Tuning a nanobody against a Moraxella EexN family lipoprotein

An isoleucine near the end of the target's C-terminal helix stands out at this site, because the starting nanobody surrounds it with side chains from both its framework and CDR3. The target is an EexN family lipoprotein from Moraxella. All structures here are modelled, so read every effect on binding as a prediction rather than a measurement.

Target sequence: MKLINMILIGAAITAVTGCQYQPRSSEYYRANLEQAQKDEQKCQQMRASGKEPNAVLAKNCRIAHDILLRRANAGVAAAIKNS

Starting nanobody: EVQLVESGGGLVQAGGSLRLFCAASGFTVSDYLMAWLRQAPGKRREWVADIFRNGDILYADSVKDRFTISRDNAKNTVSLQMNSLKPEDTAIYFCARIDLDKGYNILNAKVTKLYWGQGTQVTVSS

Co-folded model of the target and the binder:
């Protein structure tokens, strides 16, 4: 009877860890551009398959998208200043 | 022959609004990164807002939530709605087309050429 309870605790821990998305900040994505690309791509792939990302992942993807776009635009802004 | 013609500038009181227009010819505005630039007296030209081919929009922090860029593909125009104008918005405003290298991935793109018009003067008085 005690072994069954230990198995259930282990299964619950595994299920929880397998579904978590951590909230990410703008600072995190500025330092982790590869992860920003991965997270944005994941959201795009989910939506293309008819799935909506949950609230945490959707917010992360919006932040990641903004950081990626601003990084690319910095080169554009610099070219304008030097024109 | 790429041409950009800006219009809609003028004198306006602080807190007022203006709408600028950019008529493009020789190309289709939705095929390119389009931008508004400005140059205040004695200062370098600065980026104000842009609209990417896919419709993504960015604003300079100094104009965010006050200015709105848009494009009208049927008229082949780009517009800039300017609200809550401040004296520091006084500048010549230019419509620009920005050419990027062959990489369509914006993260790796580099500016290869800039086109802009003669500009339209915006003067905001206290």
């Amino acid at each position: 009877m005690k072994l069954i309870n230990m198995i259930l605790i282990g299964a619950a821990i595994t299920a929880v860890t397998g579904c978590q998305y951590q909230p990410r900040s703008s600072e995190y994505y500025r330092a982790n551009l590869e992860q920003a690309q991965k997270d944005e791509q994941k959201c795009q792939q989910m939506r293309a398959s008819g799935k909506e990302p949950n609230a945490v992942l959707a917010k992360n993807c919006r932040i990641a998208h903004d950081i990626l776009l601003r990084r690319a635009n910095a080169g554009v802004a610099a070219a304008i200043k030097n024109s | 022959e790429v041409q950009l013609v800006e219009s809609g500038g003028g004198l306006v009181q602080a807190g007022g609004s203006l709408r600028l227009f950019c008529a493009a010819s020789g190309f289709t505005v939705s095929d390119y990164l389009m931008a508004w630039l400005r140059q205040a007296p004695g200062k370098r030209r600065e980026w104000v807002a842009d609209i990417f081919r896919n419709g993504d929009i960015l604003y300079a922090d100094s104009v965010k939530d006050r200015f709105t860029i848009s494009r009208d593909n049927a008229k082949n125009t780009v517009s800039l709605q300017m609200n809550s104008l401040k004296p520091e918005d006084t500048a010549i405003y230019f419509c620009a087309r920005i050419d990027l290298d062959k990489g369509y991935n914006i993260l790796n793109a580099k500016v290869t050429k800039l086109y802009w018009g003669q500009g339209t003067q915006v003067t905001v008085s206290s």

Numbering runs sequentially along each chain and follows no antibody scheme. Every replacement is in the binder, and each round builds on the best design so far and is compared with it.

Round 1 is p.Asp56Phe in CDR2, where the aspartate hydrogen-bonds to target His65 and rests against Leu69. In the computational screen, this is predicted to weaken binding. The variant has no reliable pose, but phenylalanine cannot make that hydrogen bond, which may be the cost.

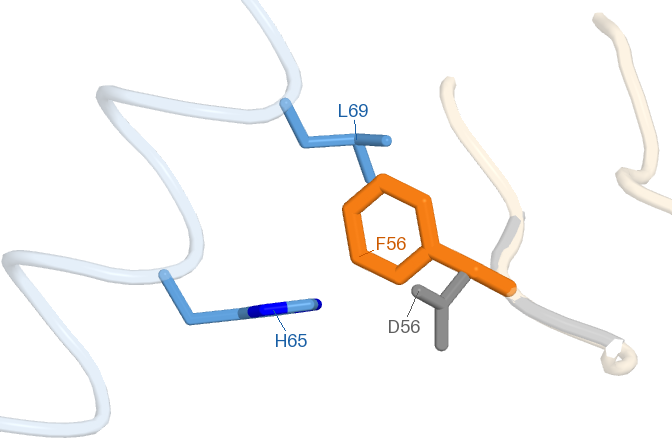
The p.Asp56Phe variant is laid onto the earlier pose by target His65 and Leu69, with the old side chain gray, the new one orange and target residues blue. Each close-up shows one of several predicted models, with close polar atoms joined by dashes; the discussion ignores those that don't recur across predictions.

Round 2, p.Leu58Ile, changes a CDR2 leucine lying against target Leu69, Arg70 and Asn73. The variant is expected to keep about the same affinity, and it is not carried forward. Isoleucine retains Arg70 and Asn73 but loses Leu69, suggesting some tolerance for aliphatic side chains of this size.

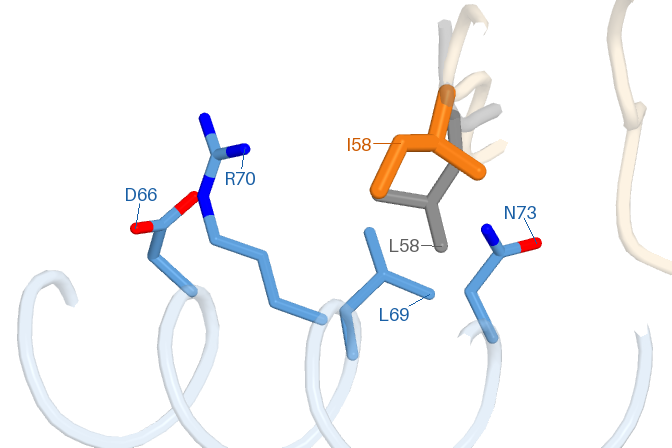
Here p.Leu58Ile is shown with target Leu69, Arg70 and Asn73.

Round 3 is p.Phe52Gln/p.Leu114Trp. Phe52 in CDR2 touches target Leu69, and Leu114 in CDR3 touches target Ile80. With both replacements in place, predicted binding is far weaker. No dependable pose emerges, and either lost aromatic packing or crowding by tryptophan could be responsible.

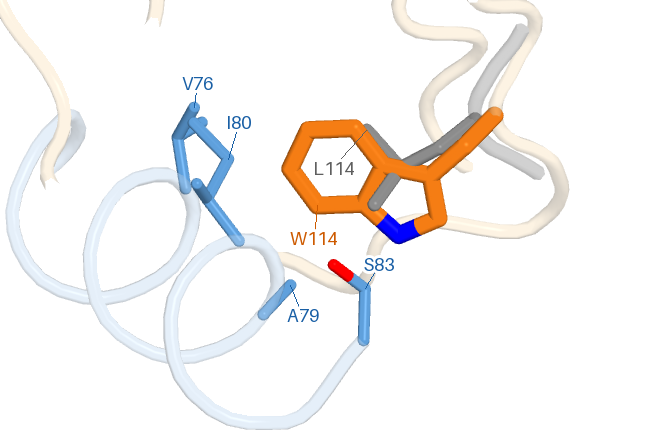
The p.Leu114Trp replacement is overlaid on the earlier pose near target Ala79 and Ile80.

Round 4, p.Leu58Tyr, puts a phenol ring where leucine meets target Leu69, Arg70 and Asn73. The binder's modelled hold loosens. The variant cannot be placed with confidence, so excess bulk is only a plausible explanation.

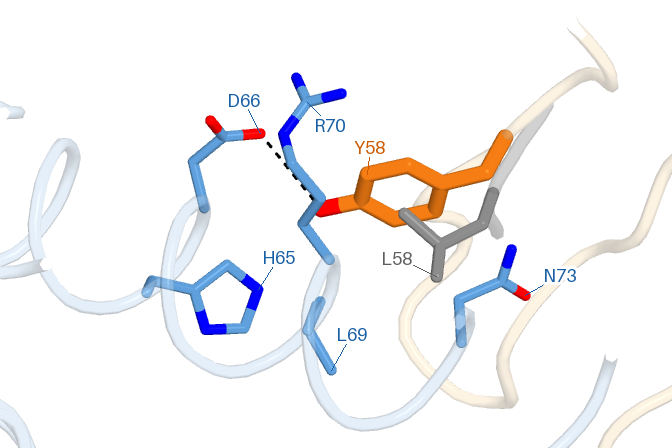
This view shows p.Leu58Tyr among target Leu69, Arg70 and Asn73.

Round 5, p.Leu33Ser/p.Phe52Leu, alters the binder's CDR1 contact with target Val76 and its CDR2 contact with Leu69. The pair is predicted to weaken binding, and its pose is uncertain. Both replacements remove nonpolar surface, but their effects cannot be separated.

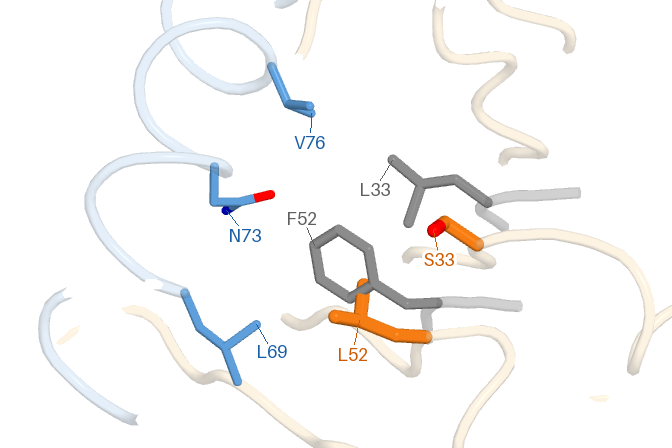
The p.Leu33Ser/p.Phe52Leu pair appears with target Leu69, Asn73 and Val76.

Round 6 is p.Asp50Ala/p.Leu58Trp, both in CDR2. Asp50 only grazes target Asn73 and Val76, while Leu58 sits against Leu69, Arg70 and Asn73. The variant is expected to lose affinity. It has no trustworthy pose; an oversized ring at 58 would fit the tyrosine result, though the alanine may also contribute.

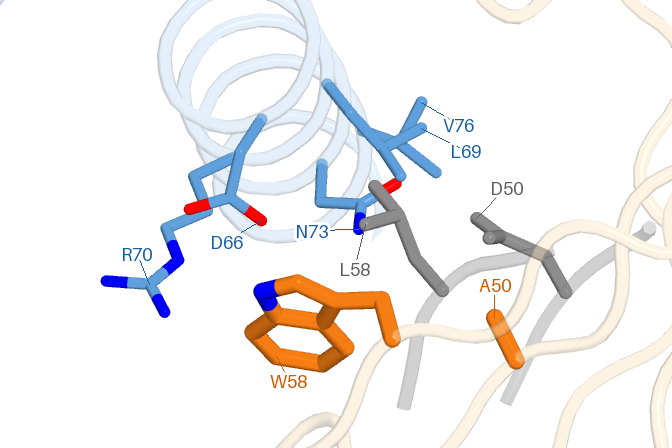
The p.Asp50Ala/p.Leu58Trp pair is drawn with target Leu69, Arg70, Asn73 and Val76.

Round 7, p.Asp56Gly, removes the side chain that bonds to target His65 and touches Leu69. Computed binding is weaker, again without a settled pose. Since both a large replacement and a tiny one do worse, the aspartate's own chemistry probably matters.

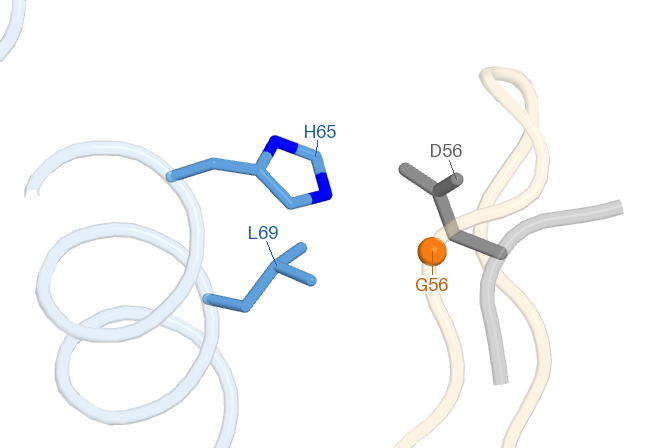
Here p.Asp56Gly is shown beside target His65 and Leu69.

Round 8, p.Leu114Ile, moves the branch point of a CDR3 side chain resting on target Ile80. The predicted hold tightens, and this becomes the best design so far. Ile114 keeps that contact, and binder Ile98 now reaches Ile80 too, so the new shape may let the hydrophobic cluster close more snugly.

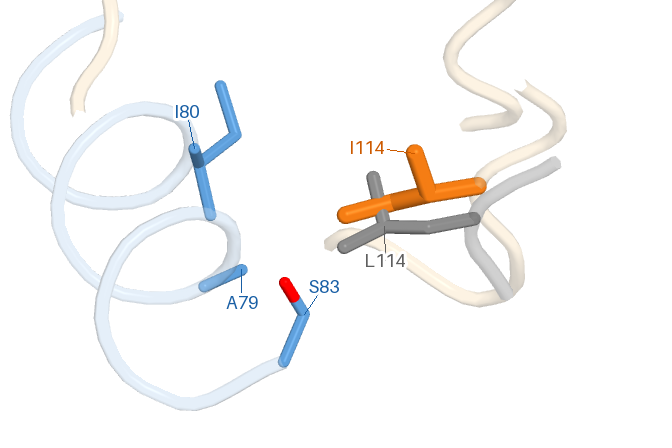
This view shows p.Leu114Ile with target Ala79, Ile80 and Ser83.

Round 9, p.Phe52Trp, enlarges a ring that in this design touches target Leu69 and Asn73. It is predicted to strengthen binding greatly and is carried forward alongside Ile114. Tryptophan spans target Leu69, Ala72, Asn73 and Val76 and hydrogen-bonds to Asn73. Indole offers a broad face and an NH donor, which likely suits a nonpolar stretch of helix interrupted by an amide. Binder Leu107 meanwhile stops packing against target Arg71.

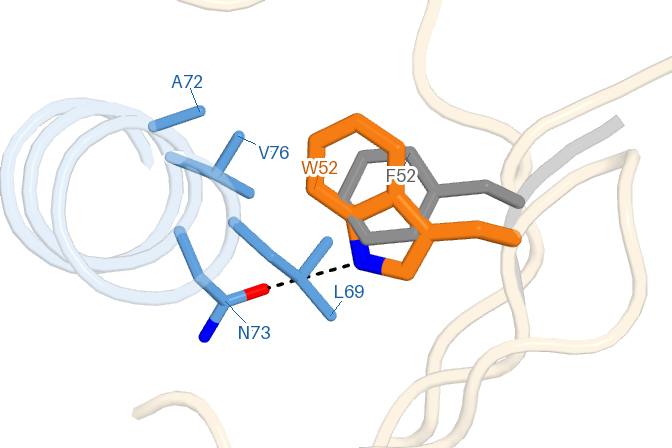
The p.Phe52Trp replacement faces target Leu69, Ala72, Asn73 and Val76.

Round 10, p.Trp52Thr, puts a small polar residue on that same stretch. The variant is expected to lose a great deal of affinity. Threonine merely brushes target Leu69, apparently too short to cover the patch, and binder Leu107 loses contact with the target's Leu33.

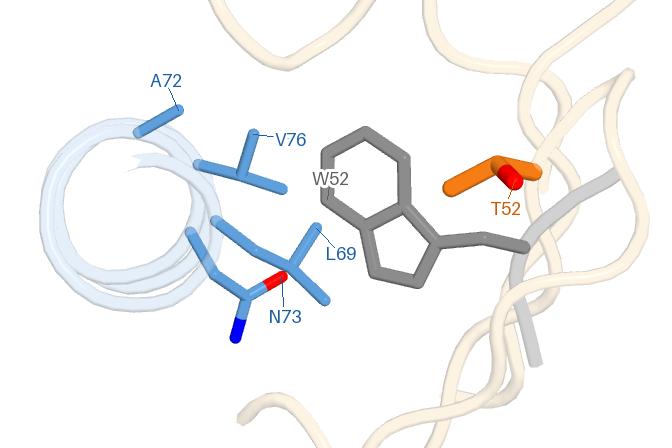
Target Leu69, Ala72, Asn73 and Val76 are drawn around p.Trp52Thr.

Round 11, p.Asp50Ser, replaces an aspartate in only marginal contact with target Asn73. Predicted binding is about the same, so Asp50 stays. Serine gains a hydrogen bond to Asn73, but such a bond may do little more than replace one to water.

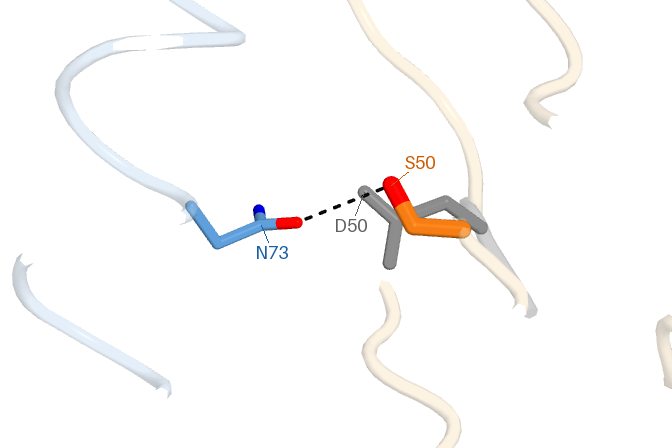
Here p.Asp50Ser is shown next to target Asn73.

Round 12, p.Trp52Met, trades the indole covering target Leu69, Ala72, Asn73 and Val76 for a flexible nonpolar chain. The modelled hold loosens sharply. Methionine keeps only Leu69, and binder Leu107 again loses the target's Leu33. Hydrophobicity alone seems a poor substitute for the ring's breadth and hydrogen bond.

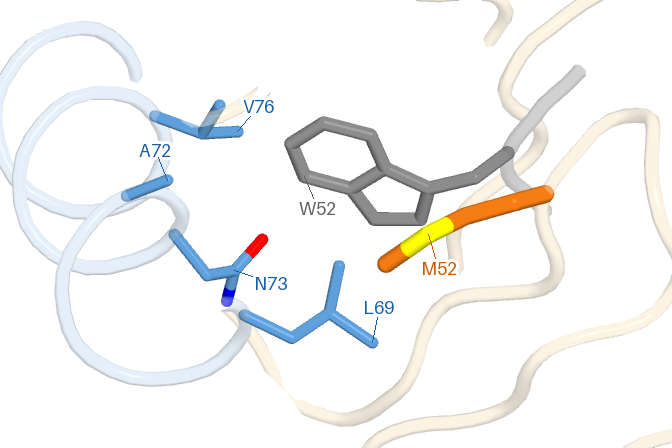
This view shows p.Trp52Met with target Leu69, Ala72, Asn73 and Val76.

Round 13, p.Leu58Phe, returns to the leucine against target Leu69, Arg70 and Asn73. It is predicted to weaken binding. Phenylalanine keeps those partners, but in the framework Arg44 stops packing against target Lys81 and Trp47 against Asn73. The ring may be nudging the binder out of its seat.

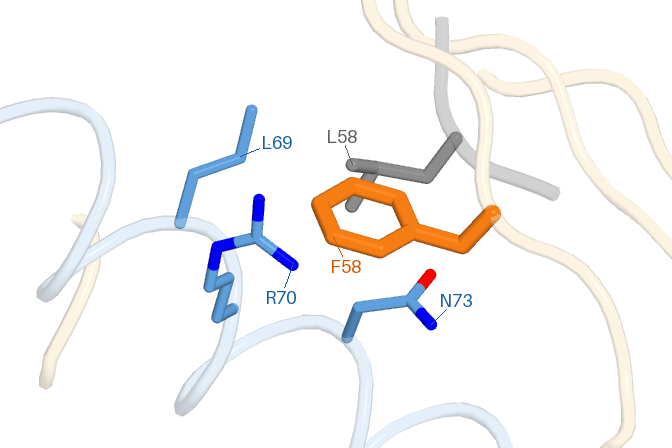
The p.Leu58Phe replacement appears with target Leu69, Arg70 and Asn73.

Round 14, p.Asn105Asp, adds a charge to a CDR3 residue that hydrogen-bonds to target Gln37. The variant is expected to keep roughly the same affinity and is not adopted. The bond persists, presumably because either side chain can accept it from glutamine.

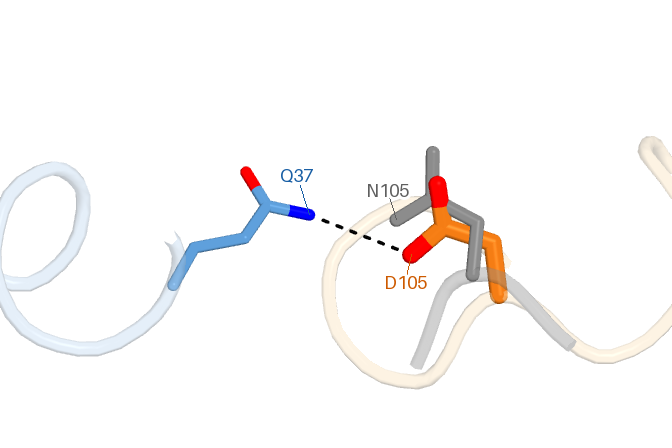
Here p.Asn105Asp is shown beside target Gln37.

Round 15 is p.Trp52Phe/p.Arg53Asp. Trp52 covers the patch around target Asn73, while its neighbour Arg53 has no consistent partner on the target. With this pair, computed binding is weaker. Phe52 touches only target Leu69, and Asp53 makes no lasting contact either. Losing the indole is the likelier cause, although the charge reversal is not tested alone.

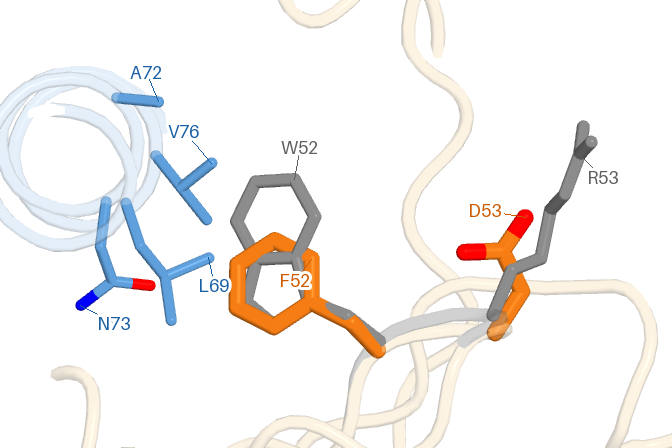
The p.Trp52Phe/p.Arg53Asp pair is drawn with target Leu69, Ala72, Asn73 and Val76.

Round 16 is p.Leu100Ile/p.Ile106Leu in CDR3. Leu100 skims target Val76, and Ile106 lies against Leu68 and Ala72. The predicted hold tightens, and both replacements join the best design so far. Ile100 still only skims Val76, Leu106 now meets target Leu68 and Leu69, and binder Ile114 gains target Ala79. Better nesting of the loop against the helix is plausible, but neither replacement can take the credit alone.

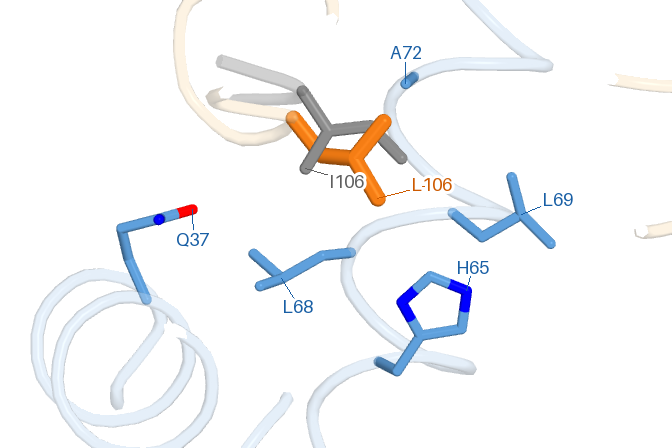
This view shows p.Ile106Leu with target Leu68, Leu69 and Ala72.

Round 17 tries p.Leu58Tyr in this newer background, where leucine touches target Leu69 and Asn73. It is predicted to weaken binding severely. Tyrosine adds target Arg70, and hydrogen bonds appear from binder Asn54 to target His65 and from the Leu106 backbone to target Gln37. However, binder Trp47 loses target Asn73 and Ile114 loses Ala79. As with phenylalanine, a ring here may disturb packing elsewhere, though the contacts alone do not explain so large a drop.

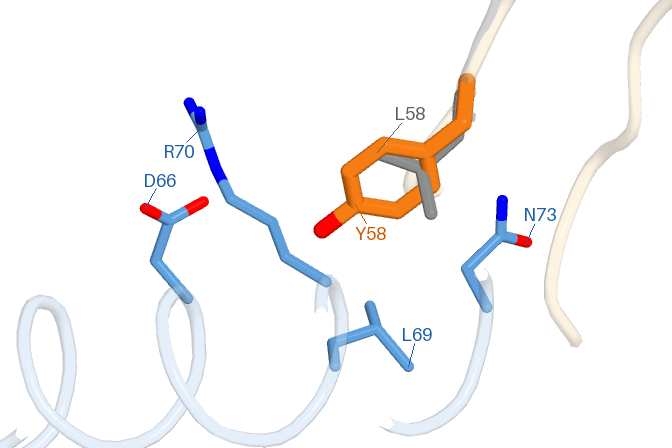
Target Asp66, Leu69, Arg70 and Asn73 are drawn around p.Leu58Tyr.

The best design overall is p.Phe52Trp/p.Leu100Ile/p.Ile106Leu/p.Leu114Ile, which is predicted to bind far better than the start and has a confidently modelled interface.

Its sequence: EVQLVESGGGLVQAGGSLRLFCAASGFTVSDYLMAWLRQAPGKRREWVADIWRNGDILYADSVKDRFTISRDNAKNTVSLQMNSLKPEDTAIYFCARIDIDKGYNLLNAKVTKIYWGQGTQVTVSS

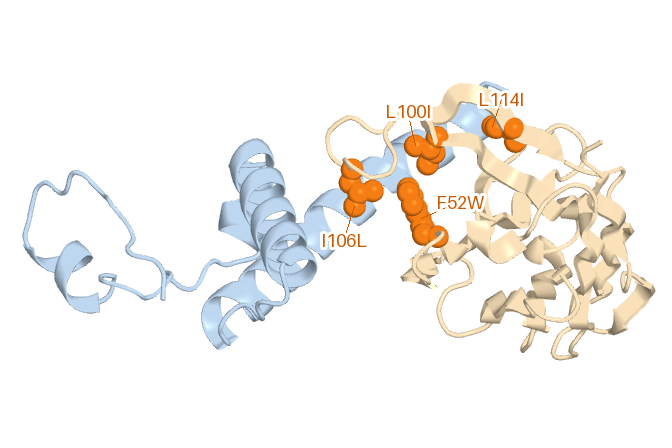
The whole complex is shown with the target pale blue, the binder pale orange and side chains that differ from the start as orange spheres.

For this target, the predictions favor close nonpolar packing along the helix from Leu68 to Ile80, with a few well-placed polar groups. The clearest preference is tryptophan at binder position 52, covering target Leu69, Ala72 and Val76 while bonding to Asn73. Nearby, they favor aspartate at 56, facing target His65, and a medium aliphatic residue, leucine or isoleucine, at 58.

In CDR3, shape appears to count even at constant size: isoleucine is preferred at 114, against target Ile80, and Ile100 with Leu106 is preferred as a pair. Binder Leu37, Arg45, Trp47 and Ile98 complete the enclosure of Ile80, and Leu107 reaches target Gln37 and Leu68, though none of these is varied here.

The predictions argue against smaller side chains at 52, aromatic rings at 58 and giving up the aspartate at 56. Serine at 50 and aspartate at 105 make little computed difference, so an extra hydrogen bond or charge is not in itself a reason to expect tighter binding.